# Nanobody design against L-threonylcarbamoyladenylate synthase

The target is L-threonylcarbamoyladenylate synthase from an Acidimicrobiia bacterium.

Target sequence: MIKQALVALTKDLVVGVPTDTVYGLAVNAYSESALDRLFEVKGRPADRPIAVLVSGIEQAQKVVEFNPKARELAERYWPGPLTLVLRKSSGVPEHIGNPANRTVGVRMPKHQVALQILADGGPLLVSSANRSGQAPAVDSIAAQEMFGEEVAFYLPGAAGAGESSTVVDLSGTEPVILRAGPVKI

Starting nanobody, numbered sequentially along the chain: QVQLVESGGGSVQAGGSLRLSCAASGQTSNIVYMGWFRQAPGKEREGVAALYVKTGSTYYADSVKGRFTVSLDNAKNTVYLQMNSLKPEDTALYYCAATDDIDYIYGIYDGMDYWGQGTQVTVSA

Predicted structure:
């Protein structure tokens, strides 16, 4: 139930969310304490930033600075398995994104459940549902077996194709493909 | 657990070439990125080049673009760094690194899970 997931996110708790690529573990993007809990649950080092999922370009523009190329690619390929790495907007908290170069990876997932929770609850910091060194959970049942009560709520569903997104860095003068995935640029 | 062993370091005059190798062993099937980092004396370790294992997509620090090439031999679980047109400022301890973190999206600006012991590269003027 999406309402239960939104309540948990408001309480700075971790929620399981199906996406078009992986079953994810998500927290409210603006909650540093929830992000700390997510990294603790995953055993992920705190200096390894993760992507922000958004409901579309309008929500993304609150987190990152779009340029004409980024808008072109988002209009063409979002929703879908394309992550744009862009300069972080001013006023966005330090815990969001990569502090080394002040960039944030953003993506609009092609999954109805994910889009609804993003539209109603705002942007989410999302990590794959796996412990370090393990394959990611493919659905809510596998995620619940892996994480148990460490995650407050598991939205029912399965990940899509499971293929990792294409990642392009558009924060500089020339595009840089950081990961070649399903979207060809 | 993944073990990384570098080789191929040495001394060369400016303008010369070296090829570094990094053999990976252990639980290598989940590795998603492999790459090279370097640390010059008195400086912070910096990313040099990285490769996305699944597709072979590569990326490089600006200081080495056009001179260095990273590549992978999947059959041998070995990543290479071909270094051409070497400069004295390339002198450093070169580390192979790898990660099995599928959330790793920021390229050479992000940390890695597994690290080798390093191999020294010295470039004389």
């Amino acid at each position: 139930m999406i309402k239960q997931a939104l309540v948990a996110l408001t309480k700075d708790l971790v929620v399981g969310v199906p996406t078009d690529t992986v079953y994810g573990l998500a927290v409210n993007a603006y909650s540093e304490s929830a992000l700390d809990r997510l990294f603790e649950v995953k055993g992920r080092p705190a200096d390894r930033p993760i992507a922000v999922l958004v409901s579309g370009i309008e929500q993304a523009q609150k987190v990152v600075e779009f340029n004409p190329k980024a808008r072109e690619l988002a209009e063409r390929y979002w929703p879908g398995p394309l992550t744009l790495v862009l300069r972080k907007s001013s006023g966005v908290p330090e815990h969001i994104g990569n502090p080394a170069n002040r960039t944030v990876g953003v993506r609009m997932p092609k999954h109805q459940v994910a889009l609804q929770i993003l539209a109603d609850g705002g942007p989410l910091l999302v990590s794959s549902a796996n412990r370090s060194g393990q394959a990611p959970a493919v659905d809510s049942i596998a995620a619940q077996e892996m994480f148990g009560e460490e995650v407050a709520f598991y939205l029912p569903g399965a990940a899509g194709a499971g293929e990792s997104s294409t990642v392009v860095d558009l924060s500089g003068t020339e595009p840089v493909i950081l990961r070649a995935g399903p979207v060809k640029i | 657990q993944v073990q990384l062993v570098e080789s191929g370091g040495g001394s060369v005059q400016a303008g010369g070439s070296l090829r570094l190798s990094c053999a990976a062993s252990g639980q290598t099937s989940n590795i998603v990125y492999m790459g090279w980092f370097r640390q010059a004396p008195g400086k912070e370790r910096e990313g040099v080049a990285a490769l996305y294992v699944k597709t072979g997509s590569t990326y490089y620090a600006d200081s080495v673009k056009g001179r260095f090439t990273v590549s992978l031999d999947n059959a041998k679980n070995t990543v290479y760094l071909q270094m051409n047109s070497l400069k004295p400022e390339d002198t450093a301890l070169y580390y192979c690194a790898a990660t099995d973190d599928i959330d790793y999206i920021y390229g050479i600006y992000d940390g890695m899970d597994y690290w080798g012991q390093g191999t020294q590269v010295t470039v004389s003027a």

All structures here are computed, and every statement about binding is a prediction from a modeled interface, not a measurement.

## Variant 1: Thr55Leu

By the model's reckoning, the Thr55Leu variant is a weaker binder than the starting design. In the binder's CDR2, Thr55 hydrogen-bonds to the backbone of target Ala180. Leucine has no hydroxyl and rests against target Glu163 instead, while binder Tyr59 leaves target Leu178. Trading a polar contact for a greasy group beside an acid probably explains the loss. The starting design remains the current lead.

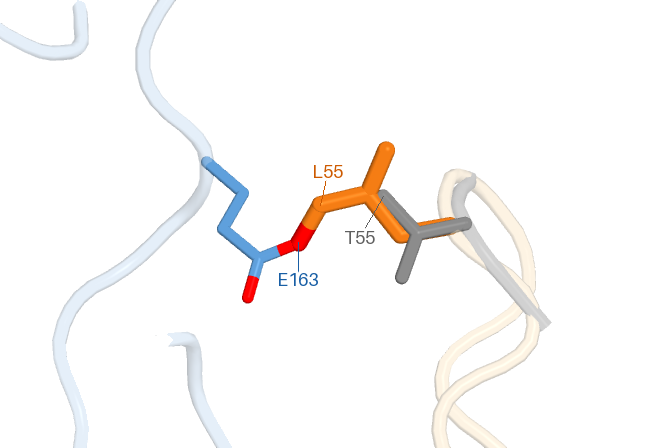
Thr55Leu near target Glu163, with the old side chain in gray, the new one in orange and target residues in blue. These views use one predicted model apiece and draw its polar contacts as dashes; some don't hold up in repeat predictions, and the text doesn't count them.

## Variant 2: Thr58Asp

Grafting Thr58Asp onto the current lead improves its predicted grip on the target. Thr58, in CDR2, has no lasting target contact, and aspartate only grazes target Ile177. Binder Asn30 also loses its hydrogen bond to the backbone of target Gly133. These contacts do not explain the gain, but Asp58 is carried forward.

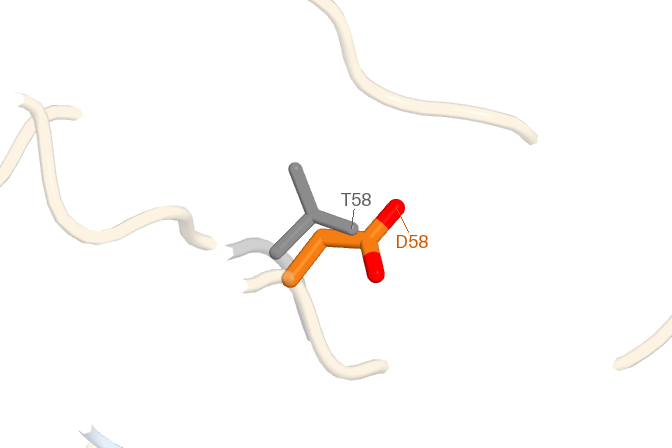
Thr58Asp, with no target residue near enough to be drawn.

## Variant 3: Asp101Ser

According to the prediction, Asp101Ser makes the binder far worse at holding the target. Asp101, in CDR3, forms a salt bridge with target Arg44. Serine is shorter and uncharged, and the model cannot place this variant reliably. Its contacts are therefore unknown, though the missing charge is a likely cause. Asp101 stays.

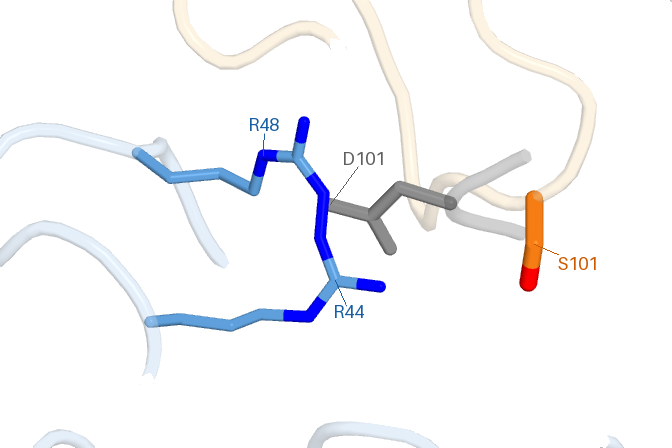
Asp101Ser with target Arg44 and Arg48.

## Variant 4: Tyr52Glu

The model rates the Tyr52Glu variant a much weaker binder than the current lead. The CDR2 tyrosine lies against target Arg179, whereas glutamate hydrogen-bonds to target Ser164. Binder Asn30 regains its bond to target Gly133, but binder Tyr33 and Tyr59 lose target Leu178, and binder Thr55 loses target Ala180. Tyr52 seems to support a whole patch, and it is kept.

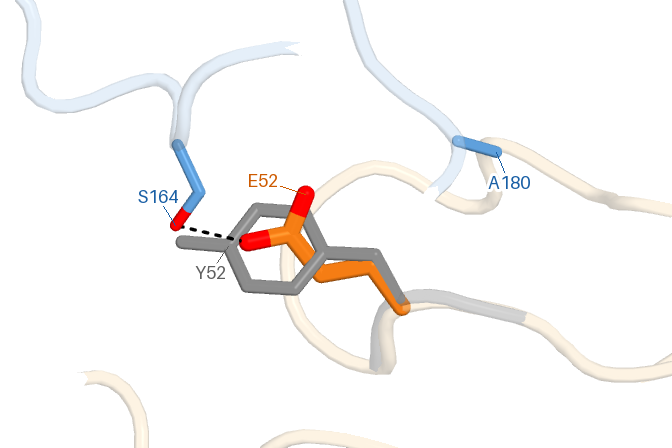
Tyr52Glu, with the old binder overlaid on the new pose, near target Ser164 and Ala180.

## Variant 5: Tyr59Gly

Introducing Tyr59Gly greatly loosens the current lead's modeled grip. This CDR2 ring covers target Val176 and Leu178, while glycine makes no persistent contact. Binder Tyr106 also loses its hydrogen bond to the backbone of target Ile50. Uncovered hydrophobic surface and a more flexible backbone could both contribute. Tyr59 stays.

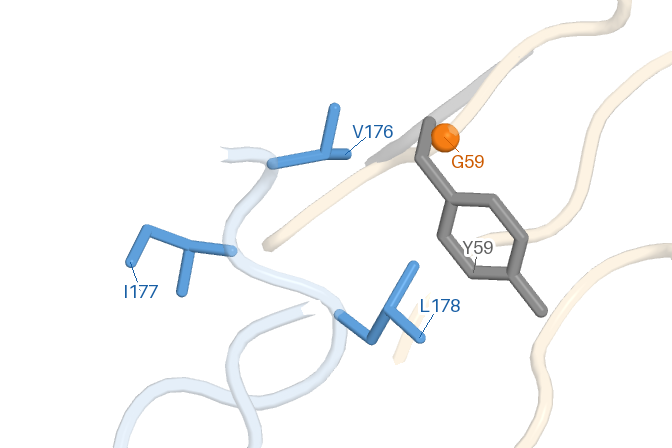
Tyr59Gly with target Val176, Ile177 and Leu178.

## Variant 6: Tyr106Arg

In the prediction, Tyr106Arg leaves the binder far worse at holding the target. Tyr106, in CDR3, nestles among target Pro49, Val85, Asn98, Val104 and Gly105, and hydrogen-bonds to the backbones of Ile50 and Gly105. With arginine, the model finds no trustworthy arrangement. A flexible, charged chain presumably suits this largely nonpolar pocket poorly, and the mutation is dropped.

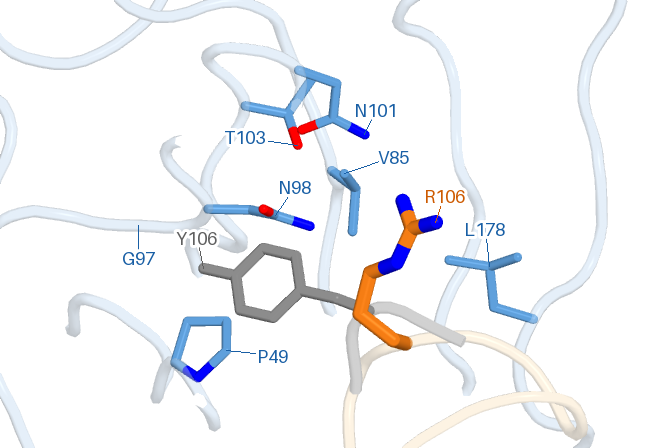
Tyr106Arg with target residues including Pro49, Val85 and Asn98.

## Variant 7: Tyr52Phe

By the model's estimate, the Tyr52Phe variant binds much more weakly than the current lead. Only a hydroxyl is removed, yet the ring leaves target Arg179 for Glu163. The same contacts with target Leu178 and Ala180 vanish as with glutamate, despite binder Asn30 reaching target Gly133 and binder Tyr59 reaching target Ile177. Together, the two substitutions suggest that this position needs both ring and hydroxyl. Tyr52 remains.

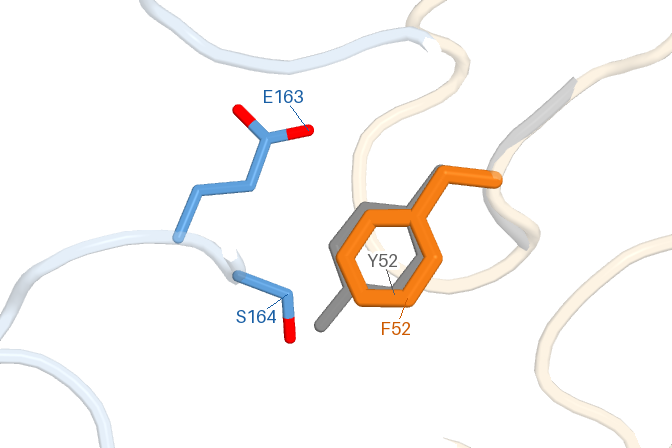
Tyr52Phe, with the old binder overlaid on the new pose, near target Glu163 and Ser164.

## Variant 8: Ile102Asp

Adding Ile102Asp to the current lead tightens its predicted grip. The CDR3 isoleucine sits against target Ser128 and Pro136, and its backbone hydrogen-bonds to target Arg179. Aspartate keeps that bond and adds a salt bridge to Arg179 and a hydrogen bond to target Ser164. Although binder Asp103 loses its hydrogen bonds to target Ser128, an acid appears to suit these polar surroundings better. Asp102 is carried forward.

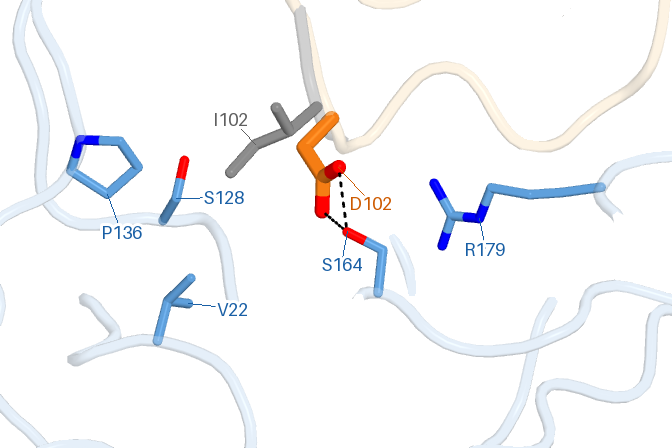
Ile102Asp with target Val22, Ser128, Pro136, Ser164 and Arg179.

## Variant 9: Met112Tyr

According to the model, Met112Tyr makes the binder much worse at holding the target. Either residue at this CDR3 position only brushes target Arg48. Elsewhere, binder Ile105, Tyr106 and Thr55 lose target Ala51, Pro49 and Ala180, respectively. Other contacts form, including a salt bridge from binder Asp101 to target Arg48. The contacts give no clear explanation, though the bulkier ring may distort the loop. Met112 stays.

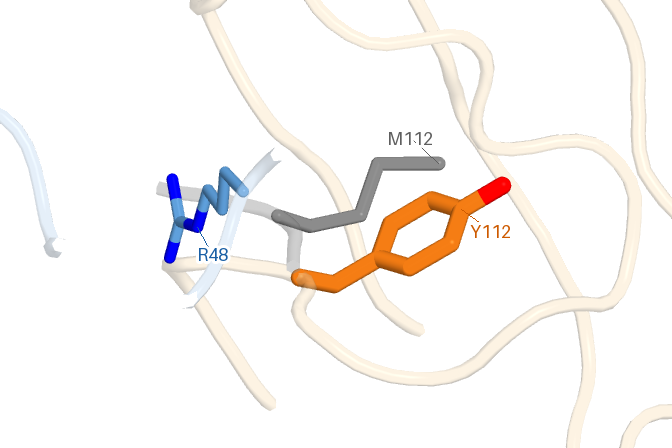
Met112Tyr beside target Arg48.

## Variant 10: Asp102Glu

As modeled, the Asp102Glu variant is about as good a binder as the current lead. The longer acid keeps the hydrogen bond to target Ser164 and the backbone bond to target Arg179, but loses the salt bridge. That bridge therefore seems dispensable. The current lead retains Asp102.

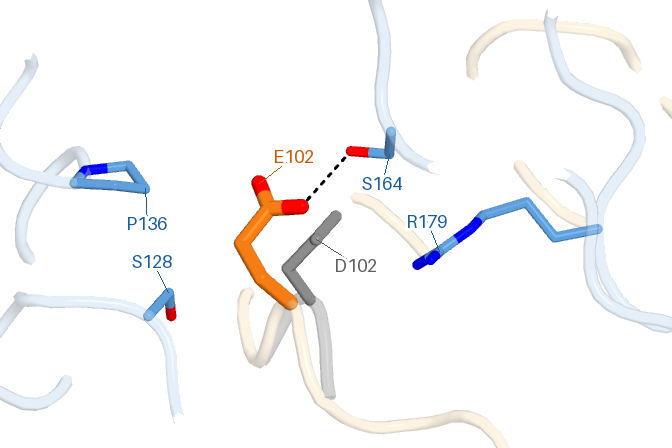
Asp102Glu with target Ser128, Pro136, Ser164 and Arg179.

## Variant 11: Tyr33Val

Grafting Tyr33Val onto the current lead loosens its computed grip. Tyr33, in CDR1, hydrogen-bonds to the backbone of target Leu178 and leans on Arg179. Valine holds neither, and the binder shifts. Binder Tyr52 moves from target Arg179 to Leu178, while binder Thr55 and Ser57 lose their bonds to target Ala180, with Thr55 turning to Ile177. The rearrangement may account for the decline, and valine is not adopted.

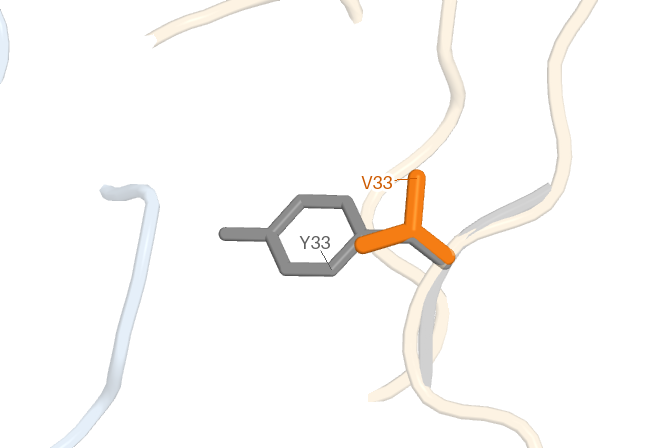
Tyr33Val, with the old binder overlaid on the new pose and no target residue near enough to be drawn.

## Variant 12: Gly107Leu

The prediction is that Gly107Leu makes the binder far worse at holding the target. This CDR3 glycine just skims target Leu178, and leucine makes fuller contact with it. Despite gains elsewhere, binder Asp102 loses its salt bridge to target Arg179, and binder Tyr106 loses its packing against target Gly105. The loop may need glycine's small size or backbone freedom to seat Tyr106. Gly107 stays.

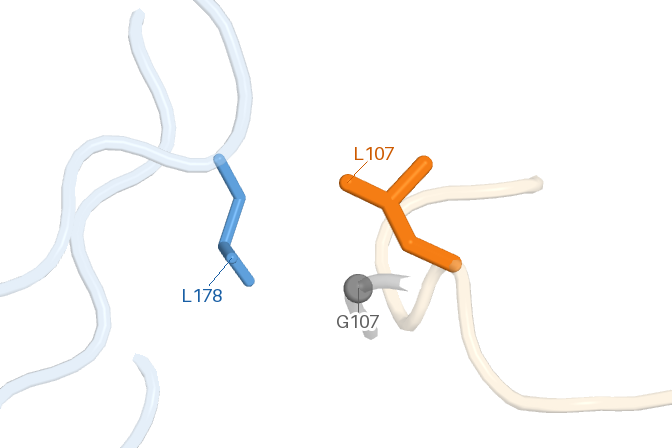
Gly107Leu beside target Leu178.

## Variant 13: Tyr33Arg

By the model's reckoning, the Tyr33Arg variant is a stronger binder than the current lead. Like valine, arginine gives up the contacts with target Leu178 and Arg179 and makes no stable ones of its own. Binder Thr55 and Ser57 again lose target Ala180, and binder Tyr59 leaves target Leu178.

Here, however, binder Tyr52 keeps target Arg179 while packing against Leu178 and hydrogen-bonding to its backbone, and binder Asn30 meets target Ala135. The benefit is probably indirect, arising from how the neighbors settle. Arg33 is carried forward.

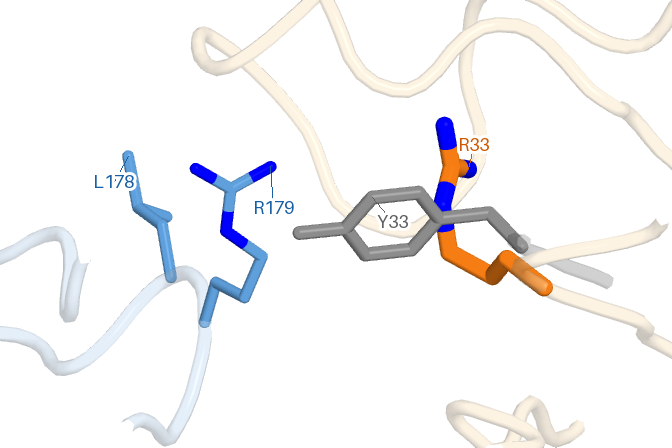
Tyr33Arg with target Leu178 and Arg179.

## Variant 14: Asp103Phe

Placing Asp103Phe in the current lead greatly weakens its predicted grip. Asp103, in CDR3, now hydrogen-bonds to target Ser127 and Ser128. Phenylalanine touches both serines and target Val22, but its ring cannot replace those bonds. Binder Tyr104 also loses target Arg48 and Pro49, and binder Asn30 loses target Ala135. This site seems to call for a compact polar group, and Asp103 stays.

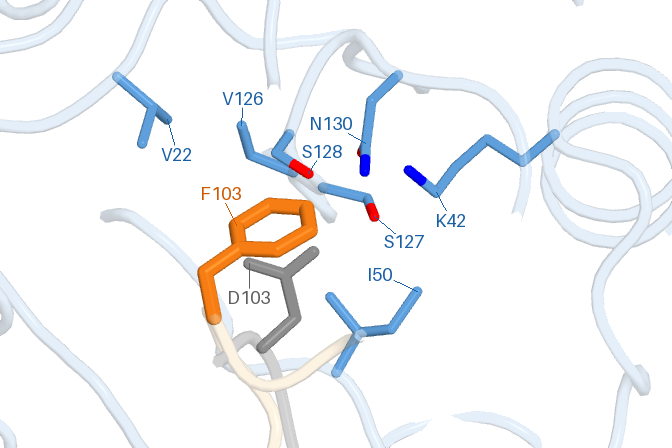
Asp103Phe with target residues including Val22, Ser127 and Ser128.

## Variant 15: Asp102Glu

According to the prediction, Asp102Glu, now tested alongside Arg33, leaves the binder about as good at holding the target. Glutamate again keeps the hydrogen bonds to target Ser164 and Arg179 without the salt bridge, and this time it also packs against Ser164. The two acids look interchangeable, and Asp102 is retained.

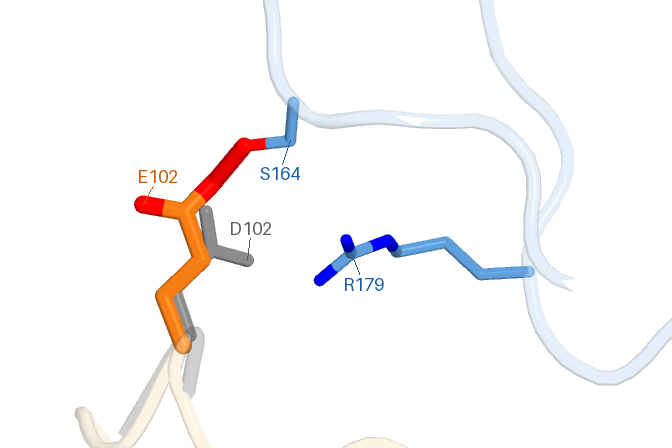
Asp102Glu with target Ser164 and Arg179.

## The final design

The best design overall combines Tyr33Arg, Thr58Asp and Ile102Asp. It is predicted to bind far better than the starting nanobody, and the model is confident in its interface.

Final sequence: QVQLVESGGGSVQAGGSLRLSCAASGQTSNIVRMGWFRQAPGKEREGVAALYVKTGSDYYADSVKGRFTVSLDNAKNTVYLQMNSLKPEDTALYYCAATDDDDYIYGIYDGMDYWGQGTQVTVSA

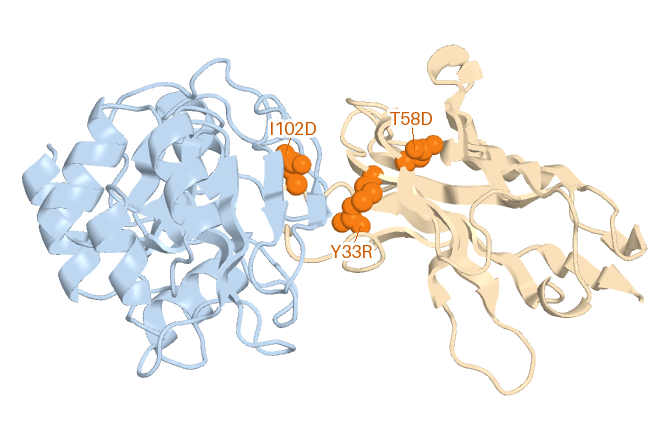
The final complex, with the target in pale blue, the binder in pale orange and the mutated side chains as orange spheres.

## What this target wants from a binder

The predictions favor an acidic CDR3. Binder Asp101 pairs with target Arg44 and Arg48, and binder Asp113 also pairs with Arg48. Position 102 takes either acid to reach target Ser164, while its backbone holds Arg179. Position 103 favors aspartate against target Ser127 and Ser128.

They also favor tyrosines: Tyr106 in the pocket around target Pro49, Val85 and Val104, and Tyr52 and Tyr59 along the target strand from Ile177 to Arg179. Arg33 and Asp58 help in the model without any firm target contact of their own.

The predictions argue against removing the charge at binder position 101, the hydroxyl at 52 or the ring at 59 or 106. They also disfavor larger hydrophobic side chains at 55, 103, 107 and 112, and valine at 33. A new contact is worth judging together with what its neighbors lose.